# A nanobody against an Omp19-domain protein

Let's begin with the surface the nanobody covers: hydrophobic side chains on the target's strands, a neighbouring loop carrying phenylalanine and methionine, and several glutamates along the edge. It belongs to an alkaline proteinase inhibitor/outer membrane lipoprotein Omp19 domain-containing protein from Histidinibacterium lentulum.

The target sequence: MAQPVAGAPPQGTAPAPASLQERLSGSRLDLREQGGDAEPMTMLLNADGTSQTSVAGLTLTARWQATGDQLCQTDVRFMGMPSDDPSPQCVRVAVSGDRITMTGPGSDGDPETMTGTITPL

The starting nanobody: QVQLVESGGGLVQAGGSLRLACIASGRIDDSFVMAWFRQAPGKEREFVAAIFLSNDNTYYGESVKGRFTISRDNAKNTVYLQMNRLKPEDTAVYFCAATDVNKVFPSFLKFYFFWGQGTQVTVSS

The predicted pose of the binder on its target:
């Protein structure tokens, strides 16, 4: 039986990333809230597992990991100050092409959503 | 809600000093970071200084480090920016800002800043 040509990736259809981690590693995310007052943000998700988020000129740094459809950050520091809560801080992620949607718990318990783009670093 | 009003701007000669004040009204507690930003004509807004109300830790933009000092009063309703050895490059509108860190940390997705209206600082040679 000849191996189907599908064993080699088609030129017009790259294989789906094996994981969210693979898709986001070495990427820049530019995120905003549609119709809302949240500040736009830029996240850098470095391949070495570090992250940097910039918002209004302020900096949040962390280690990041993606498992399943969740992106989690640990060792979070805001302007260098560590968080009082050392637990992982996670959001649910949906990716479609170069578009990304992130959803996490709001301060009032309702989900809060940011959307934007993924580009290579 | 929080409202922020800046004062203390003006015209000063290079090498001089100014002290800006930001008076906050509304509910401000230890979970807030208070900050100063500035914007010169034709440039993007630049971070200047921040103070964490929980512990009085302070942070400075590289261009002002060593010359500017952020502080606050014991009532936590006024934040100051002492600006020394002013240069013409410090000419800008200075904005007070505040953000509640507790609303950031549940998910890191949303940062909400309260902004003042700004106060003009002009440094002449």
């Amino acid at each position: 039986m000849a191996q189907p040509v599908a064993g080699a990736p088609p030129q017009g259809t790259a294989p789906a990333p094996a994981s969210l981690q693979e898709r986001l590693s070495g990427s820049r995310l530019d995120l905003r809230e549609q119709g809302g007052d949240a500040e736009p943000m830029t996240m850098l998700l470095n391949a070495d597992g570090t992250s940097q988020t910039s918002v209004a000129g302020l900096t949040l740094t962390a280690r990041w990991q993606a498992t399943g459809d969740q992106l989690c950050q640990t060792d979070v520091r805001f302007m260098g100050m560590p968080s009082d809560d050392p637990s992982p801080q996670c959001v649910r992620v949906a990716v479609s092409g170069d578009r990304i949607t992130m959803t996490g718990p709001g301060s009032d318990g309702d989900p809060e959503t940011m959307t934007g783009t993924i580009t290579p670093l | 809600q929080v409202q922020l009003v800046e004062s203390g701007g003006g015209l000063v000669q290079a090498g001089g000093s100014l002290r800006l004040a930001c008076i906050a009204s509304g509910r401000i507690d230890d979970s807030f970071v208070m900050a100063w930003f500035r914007q010169a004509p034709g440039k993007e807004r630049e971070f200047v200084a921040a103070i964490f109300l929980s512990n009085d830790n302070t942070y400075y933009g590289e261009s002002v480090k060593g010359r500017f000092t952020i502080s606050r009063d014991n009532a936590k309703n006024t934040v100051y920016l002492q600006m020394n050895r002013l240069k013409p490059e410090d000419t800008a509108v200075y904005f007070c800002a505040a953000t509640d860190v507790n609303k950031v940390f549940p998910s890191f997705l949303k940062f909400y800043f309260f902004w003042g209206q700004g106060t003009q600082v002009t440094v002449s040679s």

Every structure and outcome here is computed, and none is measured. Numbering runs sequentially along each chain, without an antibody scheme. Edits are always in the nanobody, and each candidate is compared with its parent, the best design so far.

## Tyr59→Phe, Phe105→Asp, Phe111→Tyr

In CDR2, Tyr59 hydrogen-bonds to the backbone of target Met79. In CDR3, Phe105 rests against target Val76 and Ser83, while Phe111 sits among target Met41, Val55, Leu60 and Phe78.

This candidate is far inferior by the score. It yields no reliable pose, so any explanation is tentative: the edits remove a hydroxyl that bonds and put polar groups where hydrophobic contacts were.

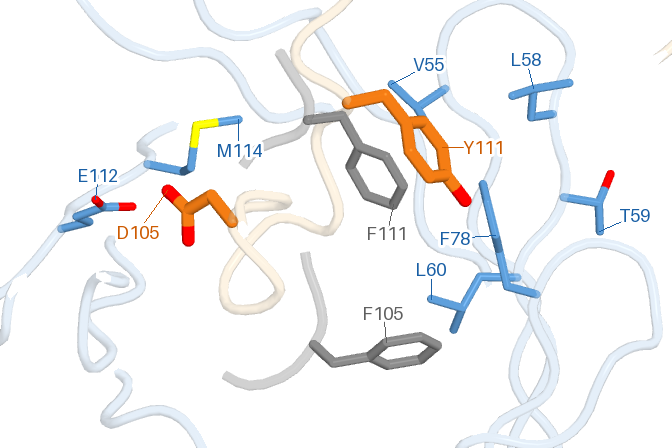
Phe111→Tyr and Phe105→Asp, overlaid on the parent's pose near target Leu60 and Phe78, with old side chains gray, new ones orange and target residues blue. In every panel, a dashed line is a polar contact in that particular model; the text goes by what most predictions agree on, which may be fewer bonds.

## Phe111→Trp, Tyr112→Asp, Phe113→Thr

Phe111 occupies that hydrophobic patch, Tyr112 lies against target Asp37 and Ala38, and Phe113 covers target Glu39, Ala56 and Leu58.

Predicted binding diminishes sharply. Trp111 still reaches the patch, but neither Asp112 nor Thr113 holds a steady contact. Losing those rings, and adding a carboxylate near an acidic edge, may be the cost.

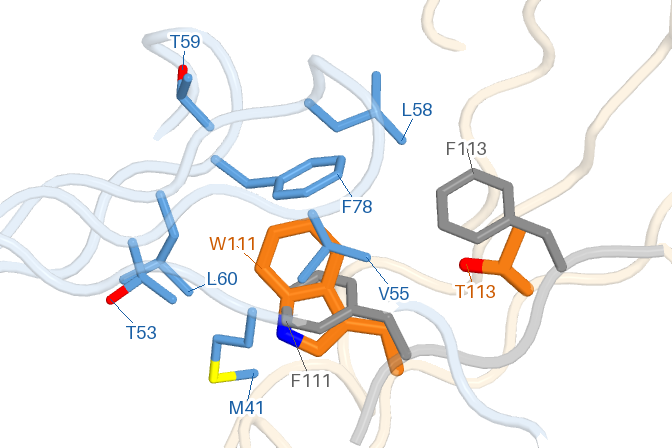
Phe111→Trp and Phe113→Thr, with target Val55, Leu58, Leu60 and Phe78.

## Leu109→Ala, Phe111→Gln

Leu109 nestles against target Val91, Met102, Thr103 and Met114, while Phe111 holds the patch around target Val55.

By the score, the candidate is inferior. The pose shifts, and both new residues merely graze the target. A tiny side chain and a polar one probably cannot replace these hydrophobic anchors.

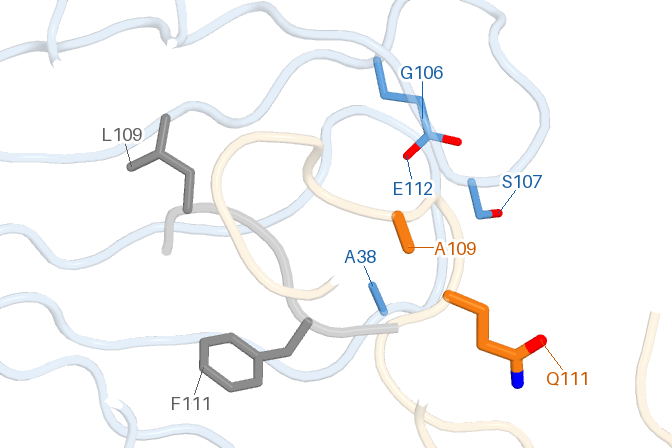
Phe111→Gln and Leu109→Ala, with the parent overlaid on the new pose near target Ala38 and Gly106.

## Tyr59→Gln, Phe111→Met

Tyr59 bonds to target Met79. Besides its hydrophobic contacts, Phe111 makes a backbone hydrogen bond with target Glu39.

The pair is predicted to diminish binding. Gln59 preserves the Met79 bond, but Met111 retains only target Val55 and Phe78, suggesting that a flexible chain fills this space less well than a ring.

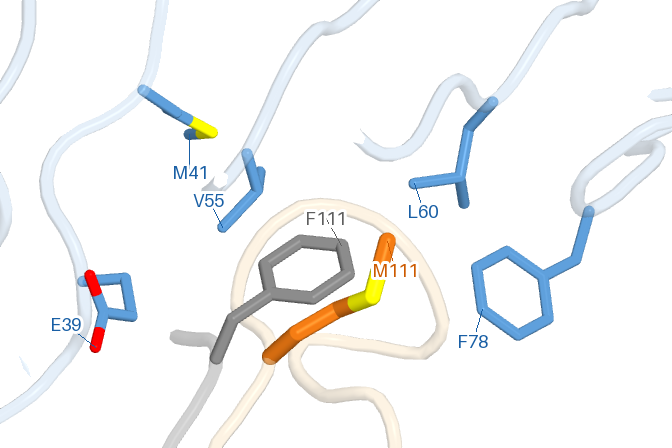
Phe111→Met, with target Met41, Val55, Leu60 and Phe78.

## Ser107→Leu, Phe108→Leu, Phe113→Leu

The nanobody's Ser107 hydrogen-bonds to the backbone of target Pro105. Phe108 touches target Gln89, and Phe113 spans target Glu39, Ala56 and Leu58.

These leucines prove inferior by the score. Leu107 loses the bond, Leu108 meets target Gln73 and Gln89, and Leu113 keeps only Leu58. The lost bond may matter, though no edit is tested alone.

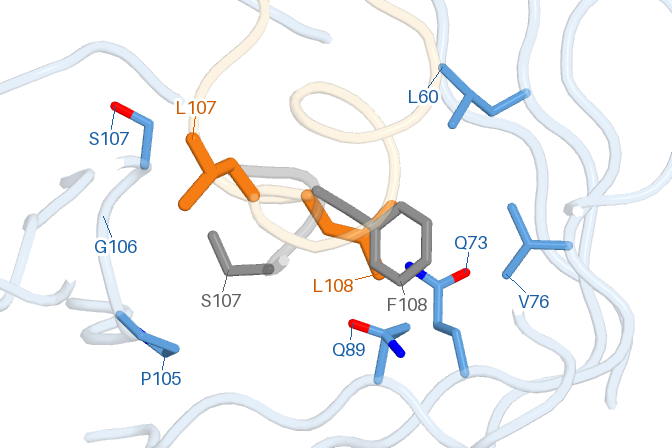
Phe108→Leu and Ser107→Leu, with target Gln73, Gln89 and Pro105.

## Lys103→Gln, Phe108→Asp

Lys103 leans on the target's Ser107, and Phe108 on its Gln89.

Binding is predicted to diminish. Both replacements make only glancing contact, and the bond to target Pro105 disappears. Asp108 ends up near target Glu112, probably poor company for another acid.

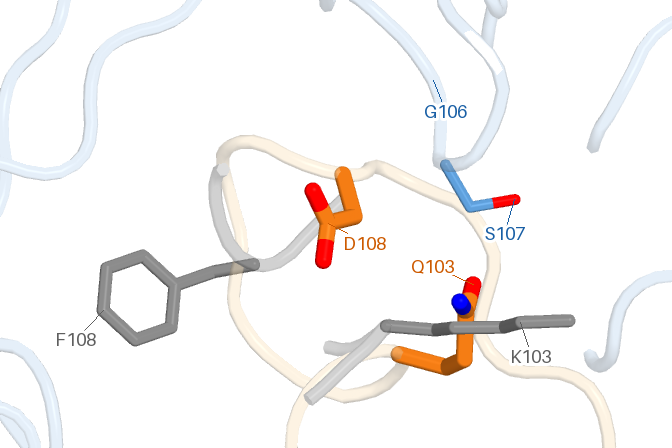
Phe108→Asp and Lys103→Gln, with the parent overlaid on the new pose near target Gly106 and Ser107.

## Pro106→Arg, Phe111→Trp, Phe113→Leu

Pro106 only brushes target Gln89 and Pro105. Phe111 sits in the hydrophobic patch, with Phe113 alongside at target Leu58.

The combination is predicted to boost binding and becomes the parent. Arg106 bonds to the backbone of target Ser107, Trp111 extends to target Thr53, Leu58 and Thr59, and Leu113 keeps Leu58. Nanobody Phe105 also gains target Phe78 and Gln89. Notice that Trp111 and Leu113 each appeared in inferior candidates, so the surrounding residues seem to matter.

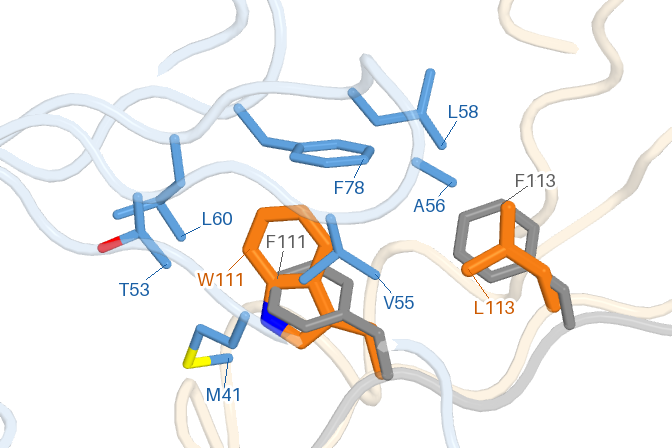
Phe111→Trp and Phe113→Leu, with target Thr53, Val55, Leu58 and Phe78.

## Thr99→Val, Leu113→Gln

In this parent, Thr99 touches target Phe78, and Leu113 touches target Leu58.

The score places this candidate far below the parent, a large predicted loss of binding. Neither new residue keeps a steady contact, and framework Phe37 and Phe47 lose target Leu58 and Met79, respectively. A polar amide beside Leu58 is a plausible culprit.

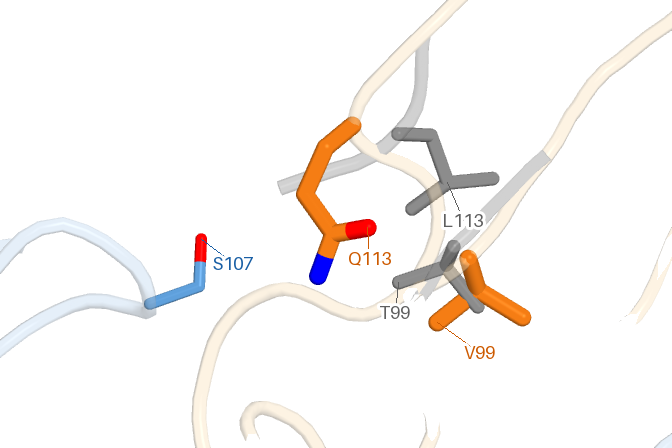
Leu113→Gln and Thr99→Val, with the parent overlaid on the new pose and target Ser107 drawn.

## Lys110→Glu, Tyr112→Lys

Lys110 forms a salt bridge with target Glu33, while Tyr112 now just skims target Glu33, Ala38 and Glu112.

This candidate is superior by the score, and both edits carry forward. Lys112 bridges to both target glutamates, and Glu110 hydrogen-bonds to the side chain and backbone of target Ser107. The positive charge appears better placed at 112, although the edits share the credit.

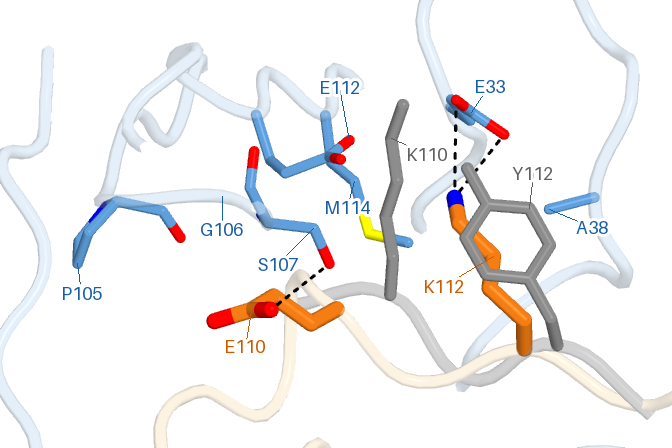
Lys110→Glu and Tyr112→Lys, with target Glu33, Ser107 and Glu112.

## Ser107→Asn, Trp111→Phe

The nanobody's Ser107 now sits loosely by target Gln89, Val91 and Pro105. Trp111 spreads across the hydrophobic patch.

The score is essentially unchanged, so the parent stays. Asn107 bonds to the backbone of target Pro105, while Phe111 covers less, keeping target Val55, Leu58 and Phe78. Gain and loss may cancel.

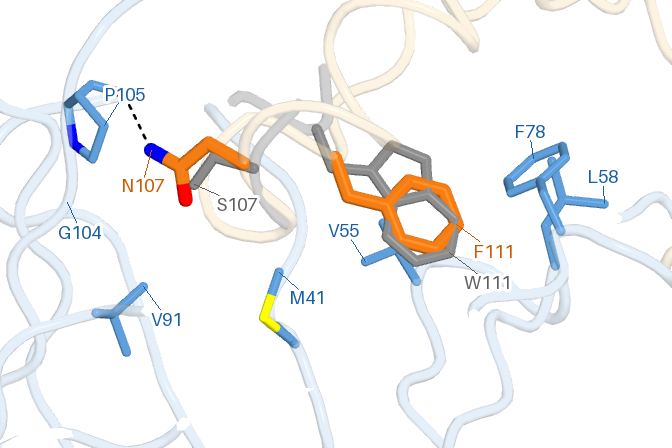
Trp111→Phe and Ser107→Asn, with target Val55, Leu58, Phe78 and Pro105.

## Thr99→Val, Phe108→Val, Trp111→Phe

Thr99 meets target Phe78, and Trp111 fills the patch. Phe108 by now contacts target Met41, Met43, Gln89, Val91 and Met102.

Together the edits boost predicted binding, giving us a new parent. Val99 keeps Phe78. Val108 touches target Met41 and Thr53 and retains a backbone bond to Gln89, while Phe111 meets target Thr53, Val55, Leu58, Leu60 and Phe78. Smaller side chains may fit together more comfortably, but the contacts don't clearly explain the gain. Val99's presence here also points toward Gln113 in the earlier loss.

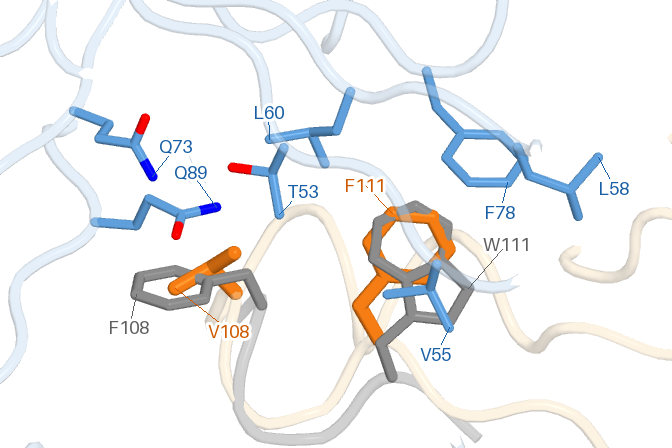
Trp111→Phe and Phe108→Val, with target Thr53, Leu60, Phe78 and Gln89.

## Asn55→Asp, Arg106→Glu, Ser107→Thr

All three touch only lightly: CDR2's Asn55 at target Met81, Arg106 at target Gln89, and Ser107 at target Gln89, Val91 and Pro105.

The result is far inferior by the score. The contacts hardly change and do not explain it. Added negative charge facing an acidic target is one possibility.

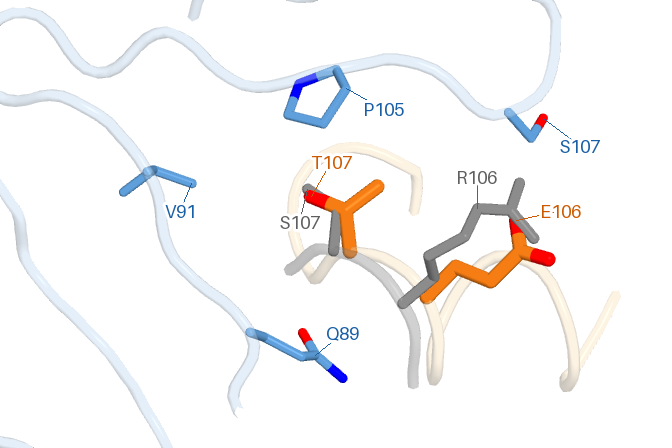
Ser107→Thr and Arg106→Glu, with target Gln89, Val91 and Pro105.

## Phe105→Leu, Lys112→Arg

Phe105 now lies along the target loop at Val76, Arg77, Phe78, Pro82 and Ser83. Lys112 pairs with target Glu33 and Glu112.

Predicted binding diminishes. Arg112 keeps both salt bridges, but Leu105 loses Phe78 and Pro82, suggesting that this loop prefers a broad aromatic face.

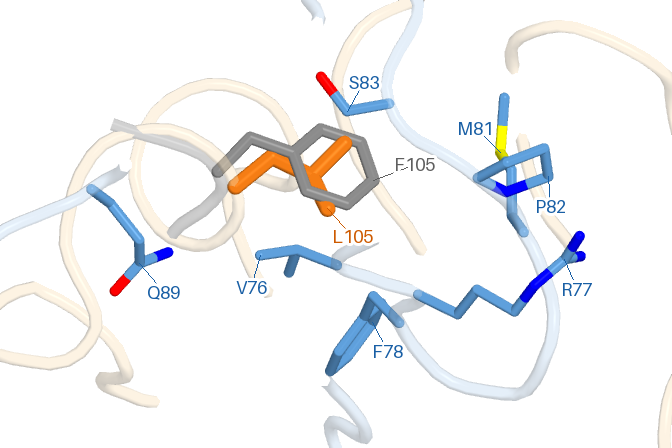
Phe105→Leu, with target Val76, Phe78, Pro82 and Ser83.

## Lys103→Met, Ser107→Pro

Lys103 rests on the target's Ser107, while the nanobody's own Ser107 makes only faint contacts around target Gln89.

By the score, this pair is greatly inferior. Met103 keeps its contact, and Pro107 meets target Gln89 and Cys90. However, nanobody Val104 loses its backbone bond to Gln89, and Val108 leaves target Met41 and Thr53. Proline's rigid backbone may distort CDR3.

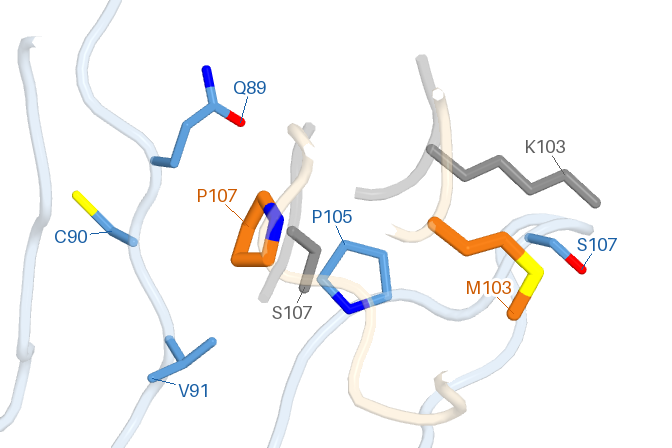
Ser107→Pro and Lys103→Met, with target Gln89, Cys90 and Ser107.

## Tyr59→His, Phe105→Tyr, Ser107→Asp

Tyr59 bonds to target Met79, Phe105 lines the loop around target Phe78, and Ser107 grazes target Pro105.

Predicted binding is about level, and the parent is retained. His59 keeps the Met79 bond, while Tyr105 and Asp107 add bonds to the backbones of target Met81 and Gly106, respectively. These may only repay the cost of shedding water, or offset nanobody Val108 losing target Met41.

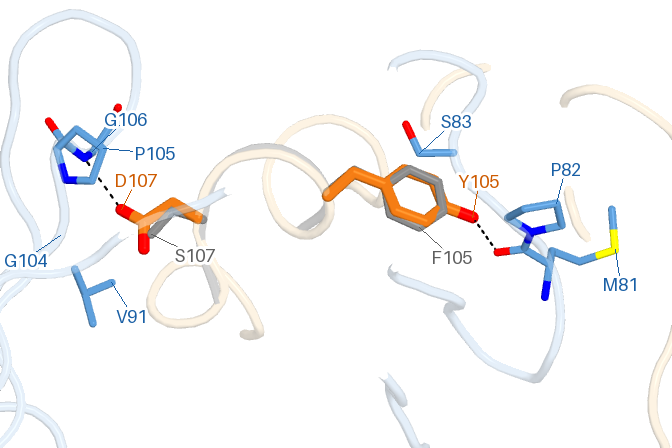
Phe105→Tyr and Ser107→Asp, with target Met81, Pro105 and Gly106.

## The resulting design

The best design overall carries Thr99→Val, Pro106→Arg, Phe108→Val, Lys110→Glu, Tyr112→Lys and Phe113→Leu, with position 111 back at phenylalanine. It is far superior to the start by the score, and its interface is confidently predicted.

Its sequence: QVQLVESGGGLVQAGGSLRLACIASGRIDDSFVMAWFRQAPGKEREFVAAIFLSNDNTYYGESVKGRFTISRDNAKNTVYLQMNRLKPEDTAVYFCAAVDVNKVFRSVLEFKLFWGQGTQVTVSS

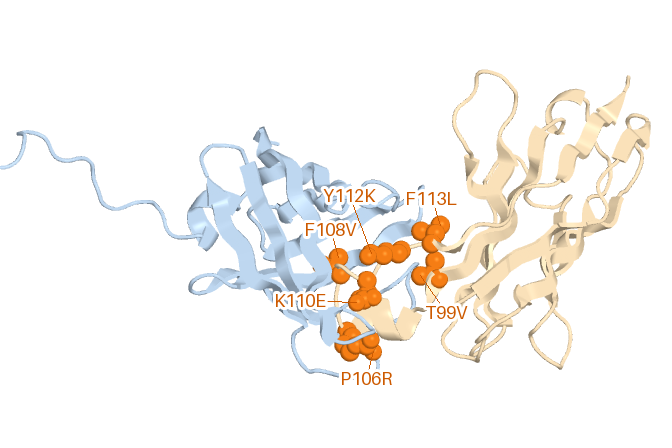
The whole final complex, with the target pale blue, the nanobody pale orange and side chains that differ from the start as orange spheres.

## What this target wants

The predictions favor a hydrophobic CDR3 core: phenylalanine or tryptophan at 111 among target Val55, Leu58, Leu60 and Phe78, leucine at 109 against target Val91, Met102 and Met114, and a nonpolar residue at 113 beside Leu58. They also favor an aromatic ring at 105 along the Phe78 loop, and compact valines at 99 and 108.

Around that core, the favored arrangement has lysine at 112 between target Glu33 and Glu112, glutamate at 110 by target Ser107, and a hydrogen-bonding side chain at 59 for target Met79. The backbone at 104, 105 and 108 bonds to target Gln89, while framework Phe37, Phe47 and Arg45 meet target Leu58, Met79 and Glu39.

The predictions discourage polar or tiny replacements at 109, 111 and 113, acids at 105, 106, 108 and 112, and proline at 107. Because every candidate combines edits, each single-position preference remains an inference.